# Mutating a minibinder against a Bacillales PDZ domain-containing protein

Target sequence: NAVIAAYQKAGKQVKYSFNGIFASSVVSDMPAKGKIEVGDKIISADGKTYESAEKLIDYISSKKAGEKVTFHIERDTKEKTVVIVLKSFPDDPKRAGIGVALYTDRNVKV

Starting minibinder, 94 residues: MSEEEKEKLVKAFKKLLKVVRKVYKEEFGIEIDDDSDIIVRGSSSIAEINLRLKGALKRFMKENNEDGDVYLSESGRLVIEMYDKDRDLSFIFL

Here is the predicted structure of the unmutated complex.
Amino acid sequence: NAVIAAYQKAGKQVKYSFNGIFASSVVSDMPAKGKIEVGDKIISADGKTYESAEKLIDYISSKKAGEKVTFHIERDTKEKTVVIVLKSFPDDPKRAGIGVALYTDRNVKV
Amino acid sequence: MSEEEKEKLVKAFKKLLKVVRKVYKEEFGIEIDDDSDIIVRGSSSIAEINLRLKGALKRFMKENNEDGDVYLSESGRLVIEMYDKDRDLSFIFL
């Protein structure tokens, strides 16, 4: 983004307007399947909101297999609460998660 | 963001996932059946894979004039940013 790059080159702080965190993929063999769907907006996890998908994933990743996370989500303009129990990843059992990809949607404010 | 701008960025992101599949297969012998498996299989826990993905994705973006950036976060996760005008979609692999 030319605006973003120009601000960073000049040493200026880039400011954003946060639109939300959304699910971009749901893994078939992981616990989020059937509870979170592509396009869901993730409002909060365990009662806390996050400023980016990265921060939310860091929180989820801090938990162990067998632990729960309670999500408030928005789907088709309706809020829902889902509880998901973390599971070890099949390719890396040291890591646990729920099996979603997330993205942050935001606008640059100048 | 208009739905058109969001769809454009999501479509561009899907092209990048094809690059990810190629790196997994060619460099690491890992077959990826669908996009969700990419996310599970190691973007966050395997630093060598993430470094190779970053290089390949940066090259693909440059060669294809995709406006974005690819980097490793503080926690070592691959982050893909896609830009269109003032909109930024930041995709995270687990």

The site centres on a target strand running from V100 to V108, which pairs backbone to backbone with the binder's third strand. Beside it lie a target helix bearing A53, E54, I57, D58 and S61, a strand bearing S24, and loops bearing V27, F89 and D91. The binder's first two helices also reach this surface.

Every structure and binding outcome here comes from computation rather than experiment. Each candidate carries one binder mutation and is compared with the incumbent, the best design so far.

## L94N

Binder L94, the C-terminal residue, rests against target I57 and V100. With asparagine in its place, predicted target binding is diminished, and the starting design remains the incumbent.

N94 keeps the I57 contact, hydrogen bonds to target S61 and makes backbone hydrogen bonds with target G99 and V100. These apparently fail to repay the loss of a hydrophobic side chain among nonpolar neighbours.

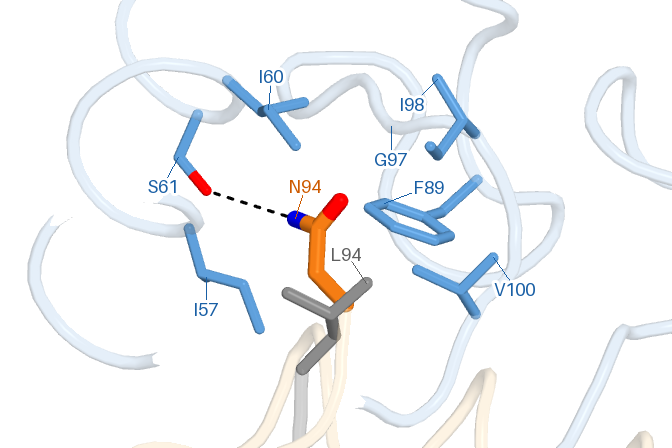
L94N near target I57, S61 and V100, with the old side chain in gray, the new one in orange and target residues in blue. Only one of the repeated predictions is pictured each time, with dashes for its possible hydrogen bonds; the text counts only contacts that most of the models share.

## L94F

Phenylalanine now replaces the same leucine beside target I57 and V100. According to the structural model, L94F leaves binding essentially unaffected, and the incumbent stays.

F94 retains both contacts and also reaches target I60. The ring probably does the same hydrophobic job as leucine, with no net return on its extra size.

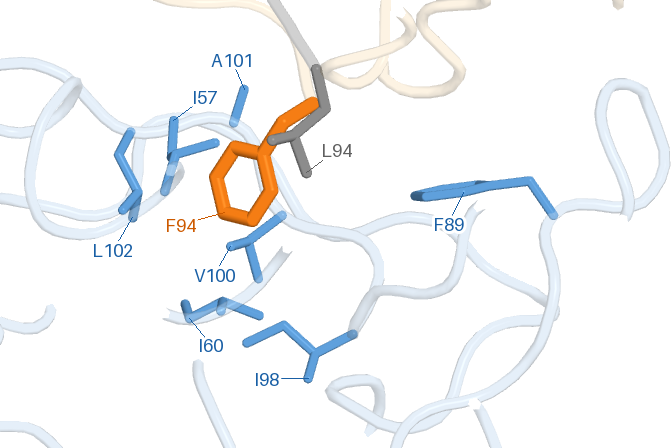
L94F among target I57, I60, F89 and V100.

## V10L

V10, in the binder's first helix, has no steady contact with the target. The V10L variant's predicted binding far outperforms the incumbent's, making it the new incumbent.

L10 reaches target Y103. Elsewhere, binder K6 gains a salt bridge to target D105 and binder L94 meets target F89, while binder S73 loses some packing with target E54. The longer side chain likely fills a gap beside the tyrosine ring and helps seat the helix.

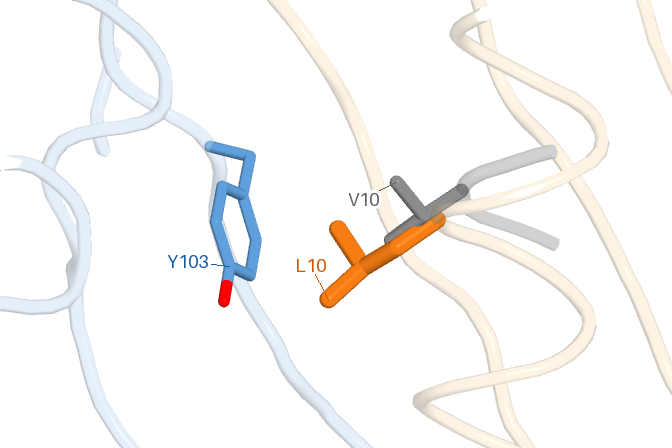
V10L beside target Y103.

## V40L

The same lengthening is applied to V40, in the binder's second helix, which lies against target V27 and F89. Modelled binding is greatly diminished, so the incumbent keeps valine.

L40 still touches F89 but trades V27 for target M30 and P90. In the first helix, binder K6 loses target Y103 and D105, while binder F13 meets target S24 and A101. This suggests that leucine overfills the space and shifts the binder.

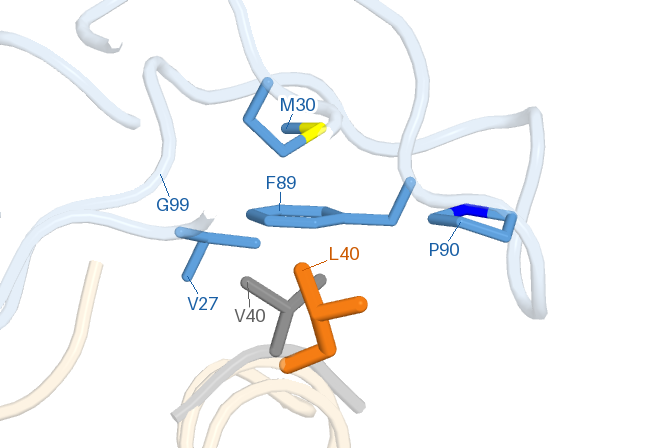
V40L with target V27, M30, F89 and P90.

## R87V

R87, on the binder's third strand, forms a salt bridge with target D105. According to the model, R87V sharply decreases binding, and the mutation is dropped.

The candidate cannot be placed reliably on the target, so its contacts are unknown. Valine suits strands in general, but it has neither the charge nor the reach to pair with the aspartate, a plausible cause of the loss.

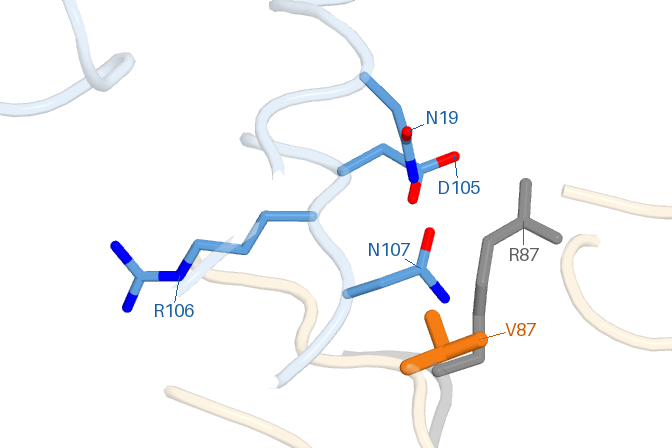
R87V near target D105, R106 and N107.

## I92H

Binder I92 nestles against A53, E54 and I57 on the target helix, and its backbone pairs with target L102. The I92H variant underperforms the incumbent in predicted binding and is set aside.

H92 keeps all those contacts. However, binder K6 loses its polar links to target Y103 and D105, and binder L94 exchanges target F89 for other neighbours. A flat, polar ring may fit this largely nonpolar spot less well than isoleucine does.

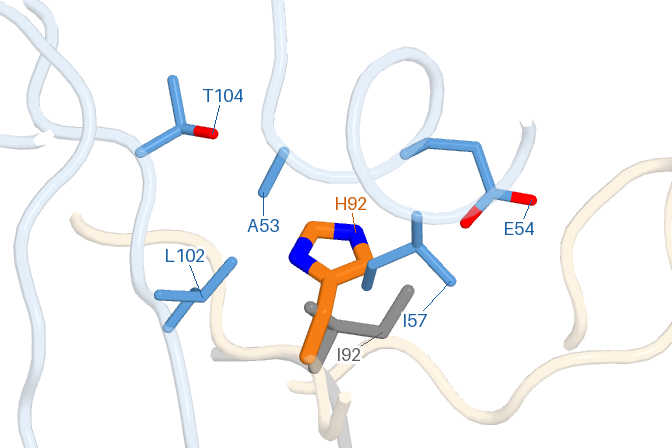
I92H with target A53, E54, I57 and L102.

## G42M

G42, in a binder loop, only grazes target D91, D92 and R95. Methionine here leaves computed binding much diminished, and glycine stays.

M42 finds no lasting partner on the target. Binder K6 loses target Y103 and D105, while binder M1, L9 and F13 pick up contacts. The local contacts do not explain this rearrangement, though the loop may need glycine's small size or backbone freedom.

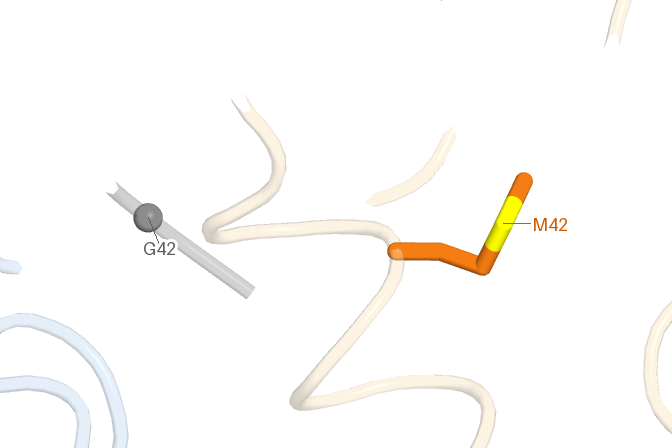
G42M, with the previous binder overlaid on the candidate's pose.

## L94W

In the incumbent, binder L94 touches target I57, F89, G99 and V100. According to the structural model, tryptophan at this position decreases binding, so leucine is retained.

W94 keeps I57 and F89 but exchanges G99 and V100 for target I60 and G97. Binder D37 also loses its hydrogen bond to the backbone of target S28. Since phenylalanine is tolerated, the larger indole probably exceeds what this pocket comfortably holds.

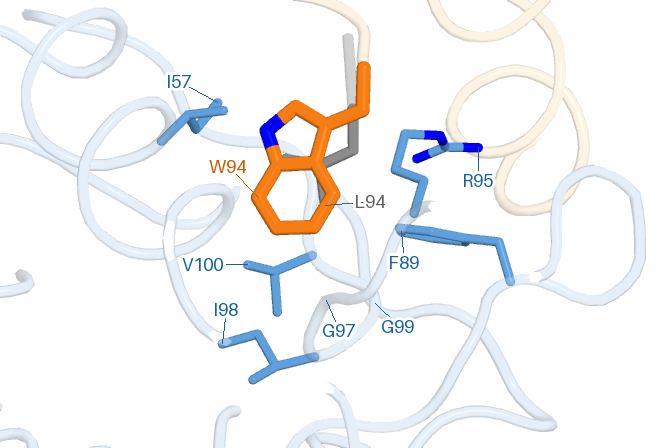
L94W among target I57, F89, G97, G99 and V100.

## D86Q

Binder D86, just before the third strand, hydrogen bonds to target N107 and pairs its backbone with target V108. The D86Q variant's predicted binding falls far below the incumbent's, and it is not carried forward.

Q86 preserves the backbone pairing but loses the N107 bond, and binder K6 again parts from target Y103 and D105. The short, charged aspartate may offer a geometry that the longer, neutral glutamine cannot reproduce.

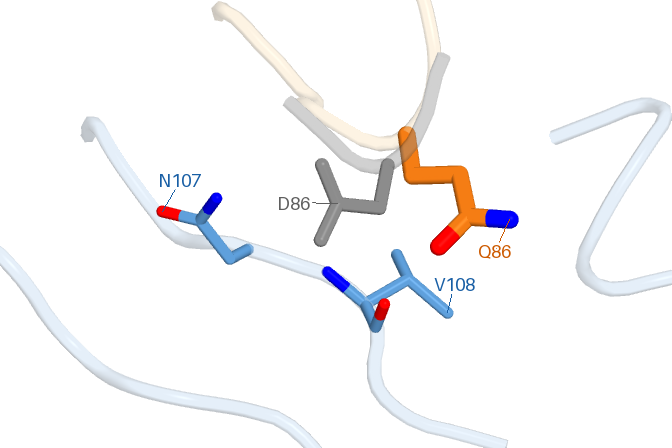
D86Q beside target N107 and V108.

## R87Y

Tyrosine replaces binder R87, the salt-bridge partner of target D105. Expected binding is strongly diminished, and the incumbent is unchanged.

Y87 makes no consistent target contact, and binder K6 loses D105 and Y103 as the first helix finds other neighbours. Small valine and large tyrosine both fare badly here, which points to the missing positive charge as the likely common cause.

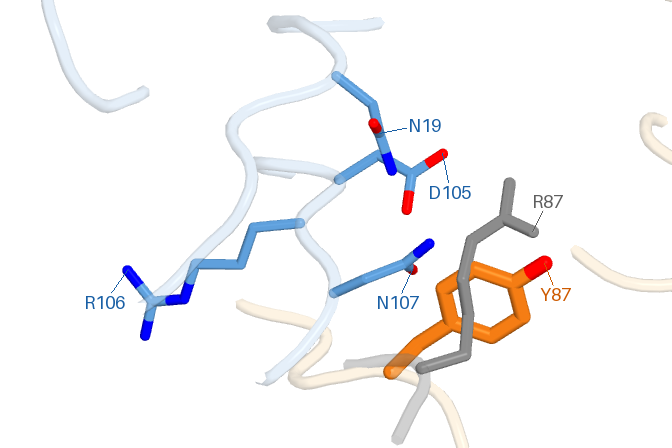
R87Y near target N19, D105 and N107.

## F91K

F91, on the binder's third strand, lies against target S24 and Y103. The structural model indicates that F91K greatly decreases binding, so phenylalanine stays.

No dependable bound arrangement emerges for this candidate. Lysine removes a broad aromatic surface and brings a charge to a spot whose contact partners are uncharged, which would plausibly disrupt packing around Y103.

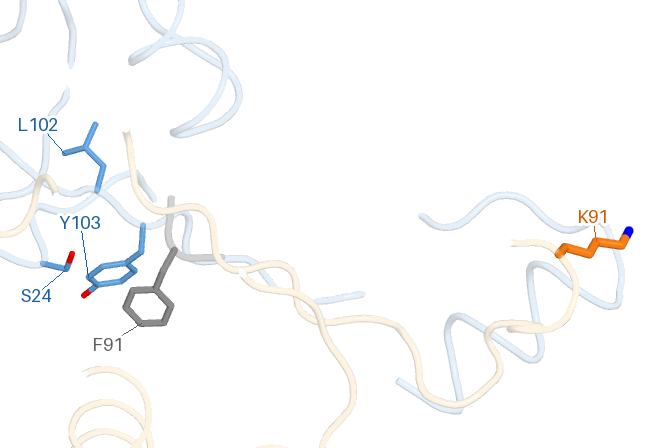
F91K overlaid on the earlier design's pose, with target S24, L102 and Y103.

## R77K

R77, on the binder's second strand, leans on target I57, forms a salt bridge with D58 and hydrogen bonds to S61. The R77K variant's modelled binding underperforms the incumbent's, and arginine is kept.

K77 maintains the packing and the salt bridge but loses S61. Charge alone therefore seems insufficient, as arginine's wider guanidinium group can serve the aspartate and the serine together.

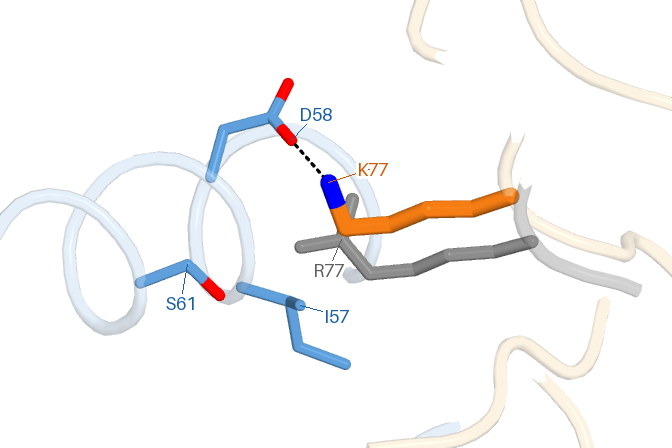
R77K with target I57, D58 and S61.

## L94F with L10 present

Phenylalanine returns to binder position 94, now in the V10L background, where leucine touches target I57, F89, G99 and V100. Predicted binding is roughly preserved, and the incumbent stands.

F94 contacts target F89, V100 and A101, giving up I57 and G99. The ring appears to swap one hydrophobic contact for another of similar value.

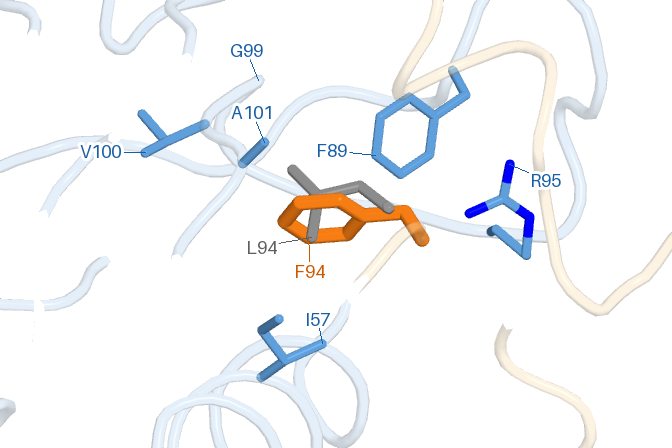
L94F among target I57, F89, V100 and A101.

## I39V

I39, in the binder's second helix, touches target V27, V100 and A101. According to the structural model, I39V increases binding. The candidate, carrying both V10L and I39V, becomes the incumbent.

V39 itself contacts only A101. However, the backbone of binder S36 gains a hydrogen bond to target S25, and binder L94 reaches A101 too. Removing a methyl group may let the helix settle closer, so a side chain that touches less can improve the overall fit.

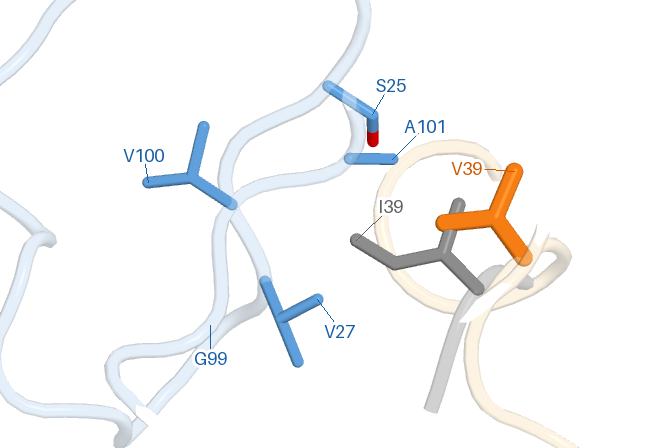
I39V with target S25, V27, V100 and A101.

## L94N with L10 and V39 present

Binder L94 now meets target I57, F89, G99, V100 and A101, and asparagine is tried again. The variant trails the incumbent in computed binding and is discarded.

N94 only brushes target I57, S61 and R95. Binder D34 and S36 also lose their hydrogen bonds to target S28 and S25, respectively. Asparagine is unfavourable in both backgrounds, with or without new hydrogen bonds, which suggests that nonpolar contact matters more here.

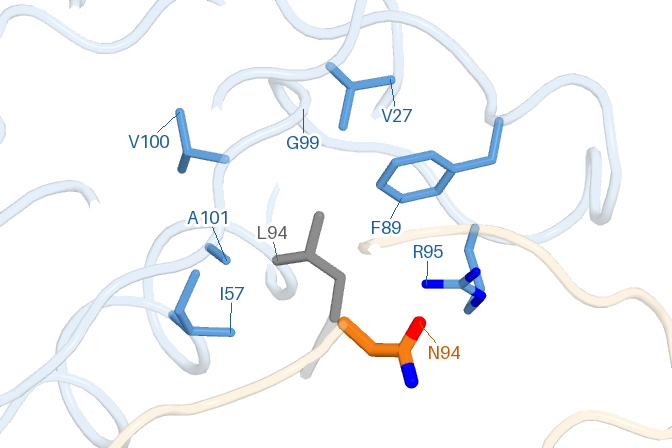
L94N near target I57, F89, R95 and V100.

## L89E

L89, on the binder's third strand, sits against target Y103 and D105. With glutamate here, predicted binding is severely diminished, and the incumbent is retained.

The model yields no trustworthy placement for this candidate. Glutamate would strip hydrophobic cover from Y103 and put a negative charge beside D105, and either effect could account for the result.

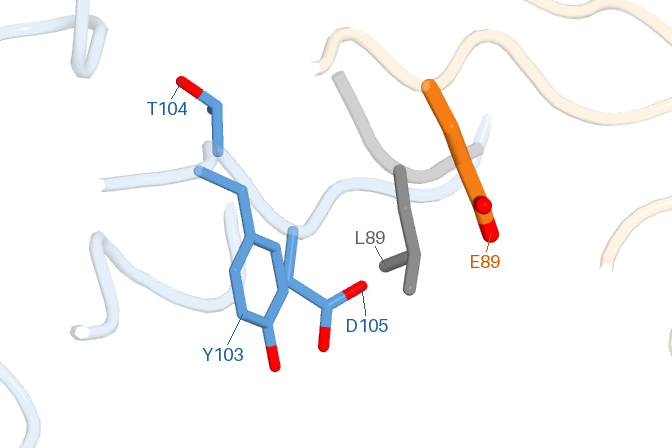
L89E beside target Y103, T104 and D105.

## The resulting design

The best design overall carries V10L and I39V. Its predicted binding is far better than the starting design's, and its interface is modelled with confidence.

Final sequence: MSEEEKEKLLKAFKKLLKVVRKVYKEEFGIEIDDDSDIVVRGSSSIAEINLRLKGALKRFMKENNEDGDVYLSESGRLVIEMYDKDRDLSFIFL

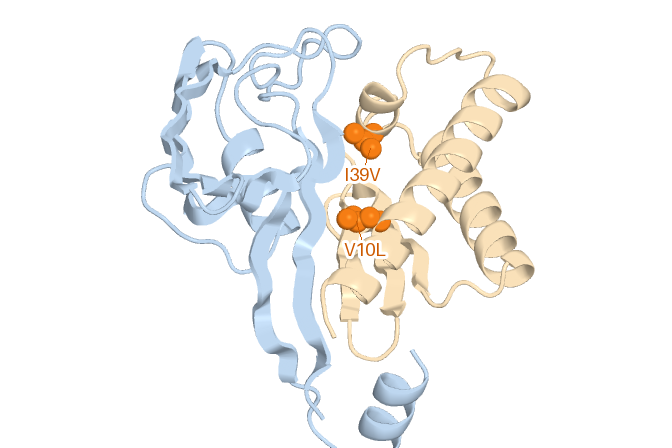
The whole final complex, with the target in pale blue, the binder in pale orange and the side chains that differ from the start as orange spheres.

## What this target wants from a binder

The predictions favor a binder that pairs with the target strand through the backbones of positions 86, 88, 90 and 92, and surrounds target Y103 with hydrophobic side chains: L10, L89 and F91. Charged replacements at 89 or 91 are strongly disfavored.

Among polar contacts, they favor arginine at binder 87 for target D105, aspartate at 86 for target N107, and arginine over lysine at 77 for target D58 and S61. Binder K6 is never mutated, but its links to target Y103 and D105 disappear in several poorer candidates and look worth preserving.

Elsewhere, the models favor nonpolar side chains of matched size: isoleucine over histidine at 92 against the target helix, and leucine or phenylalanine at 94 near target F89 and V100, avoiding asparagine and tryptophan. Extra length pays at position 10, but around the second helix the predictions favor staying small, with valine at 39 and 40 and glycine at 42.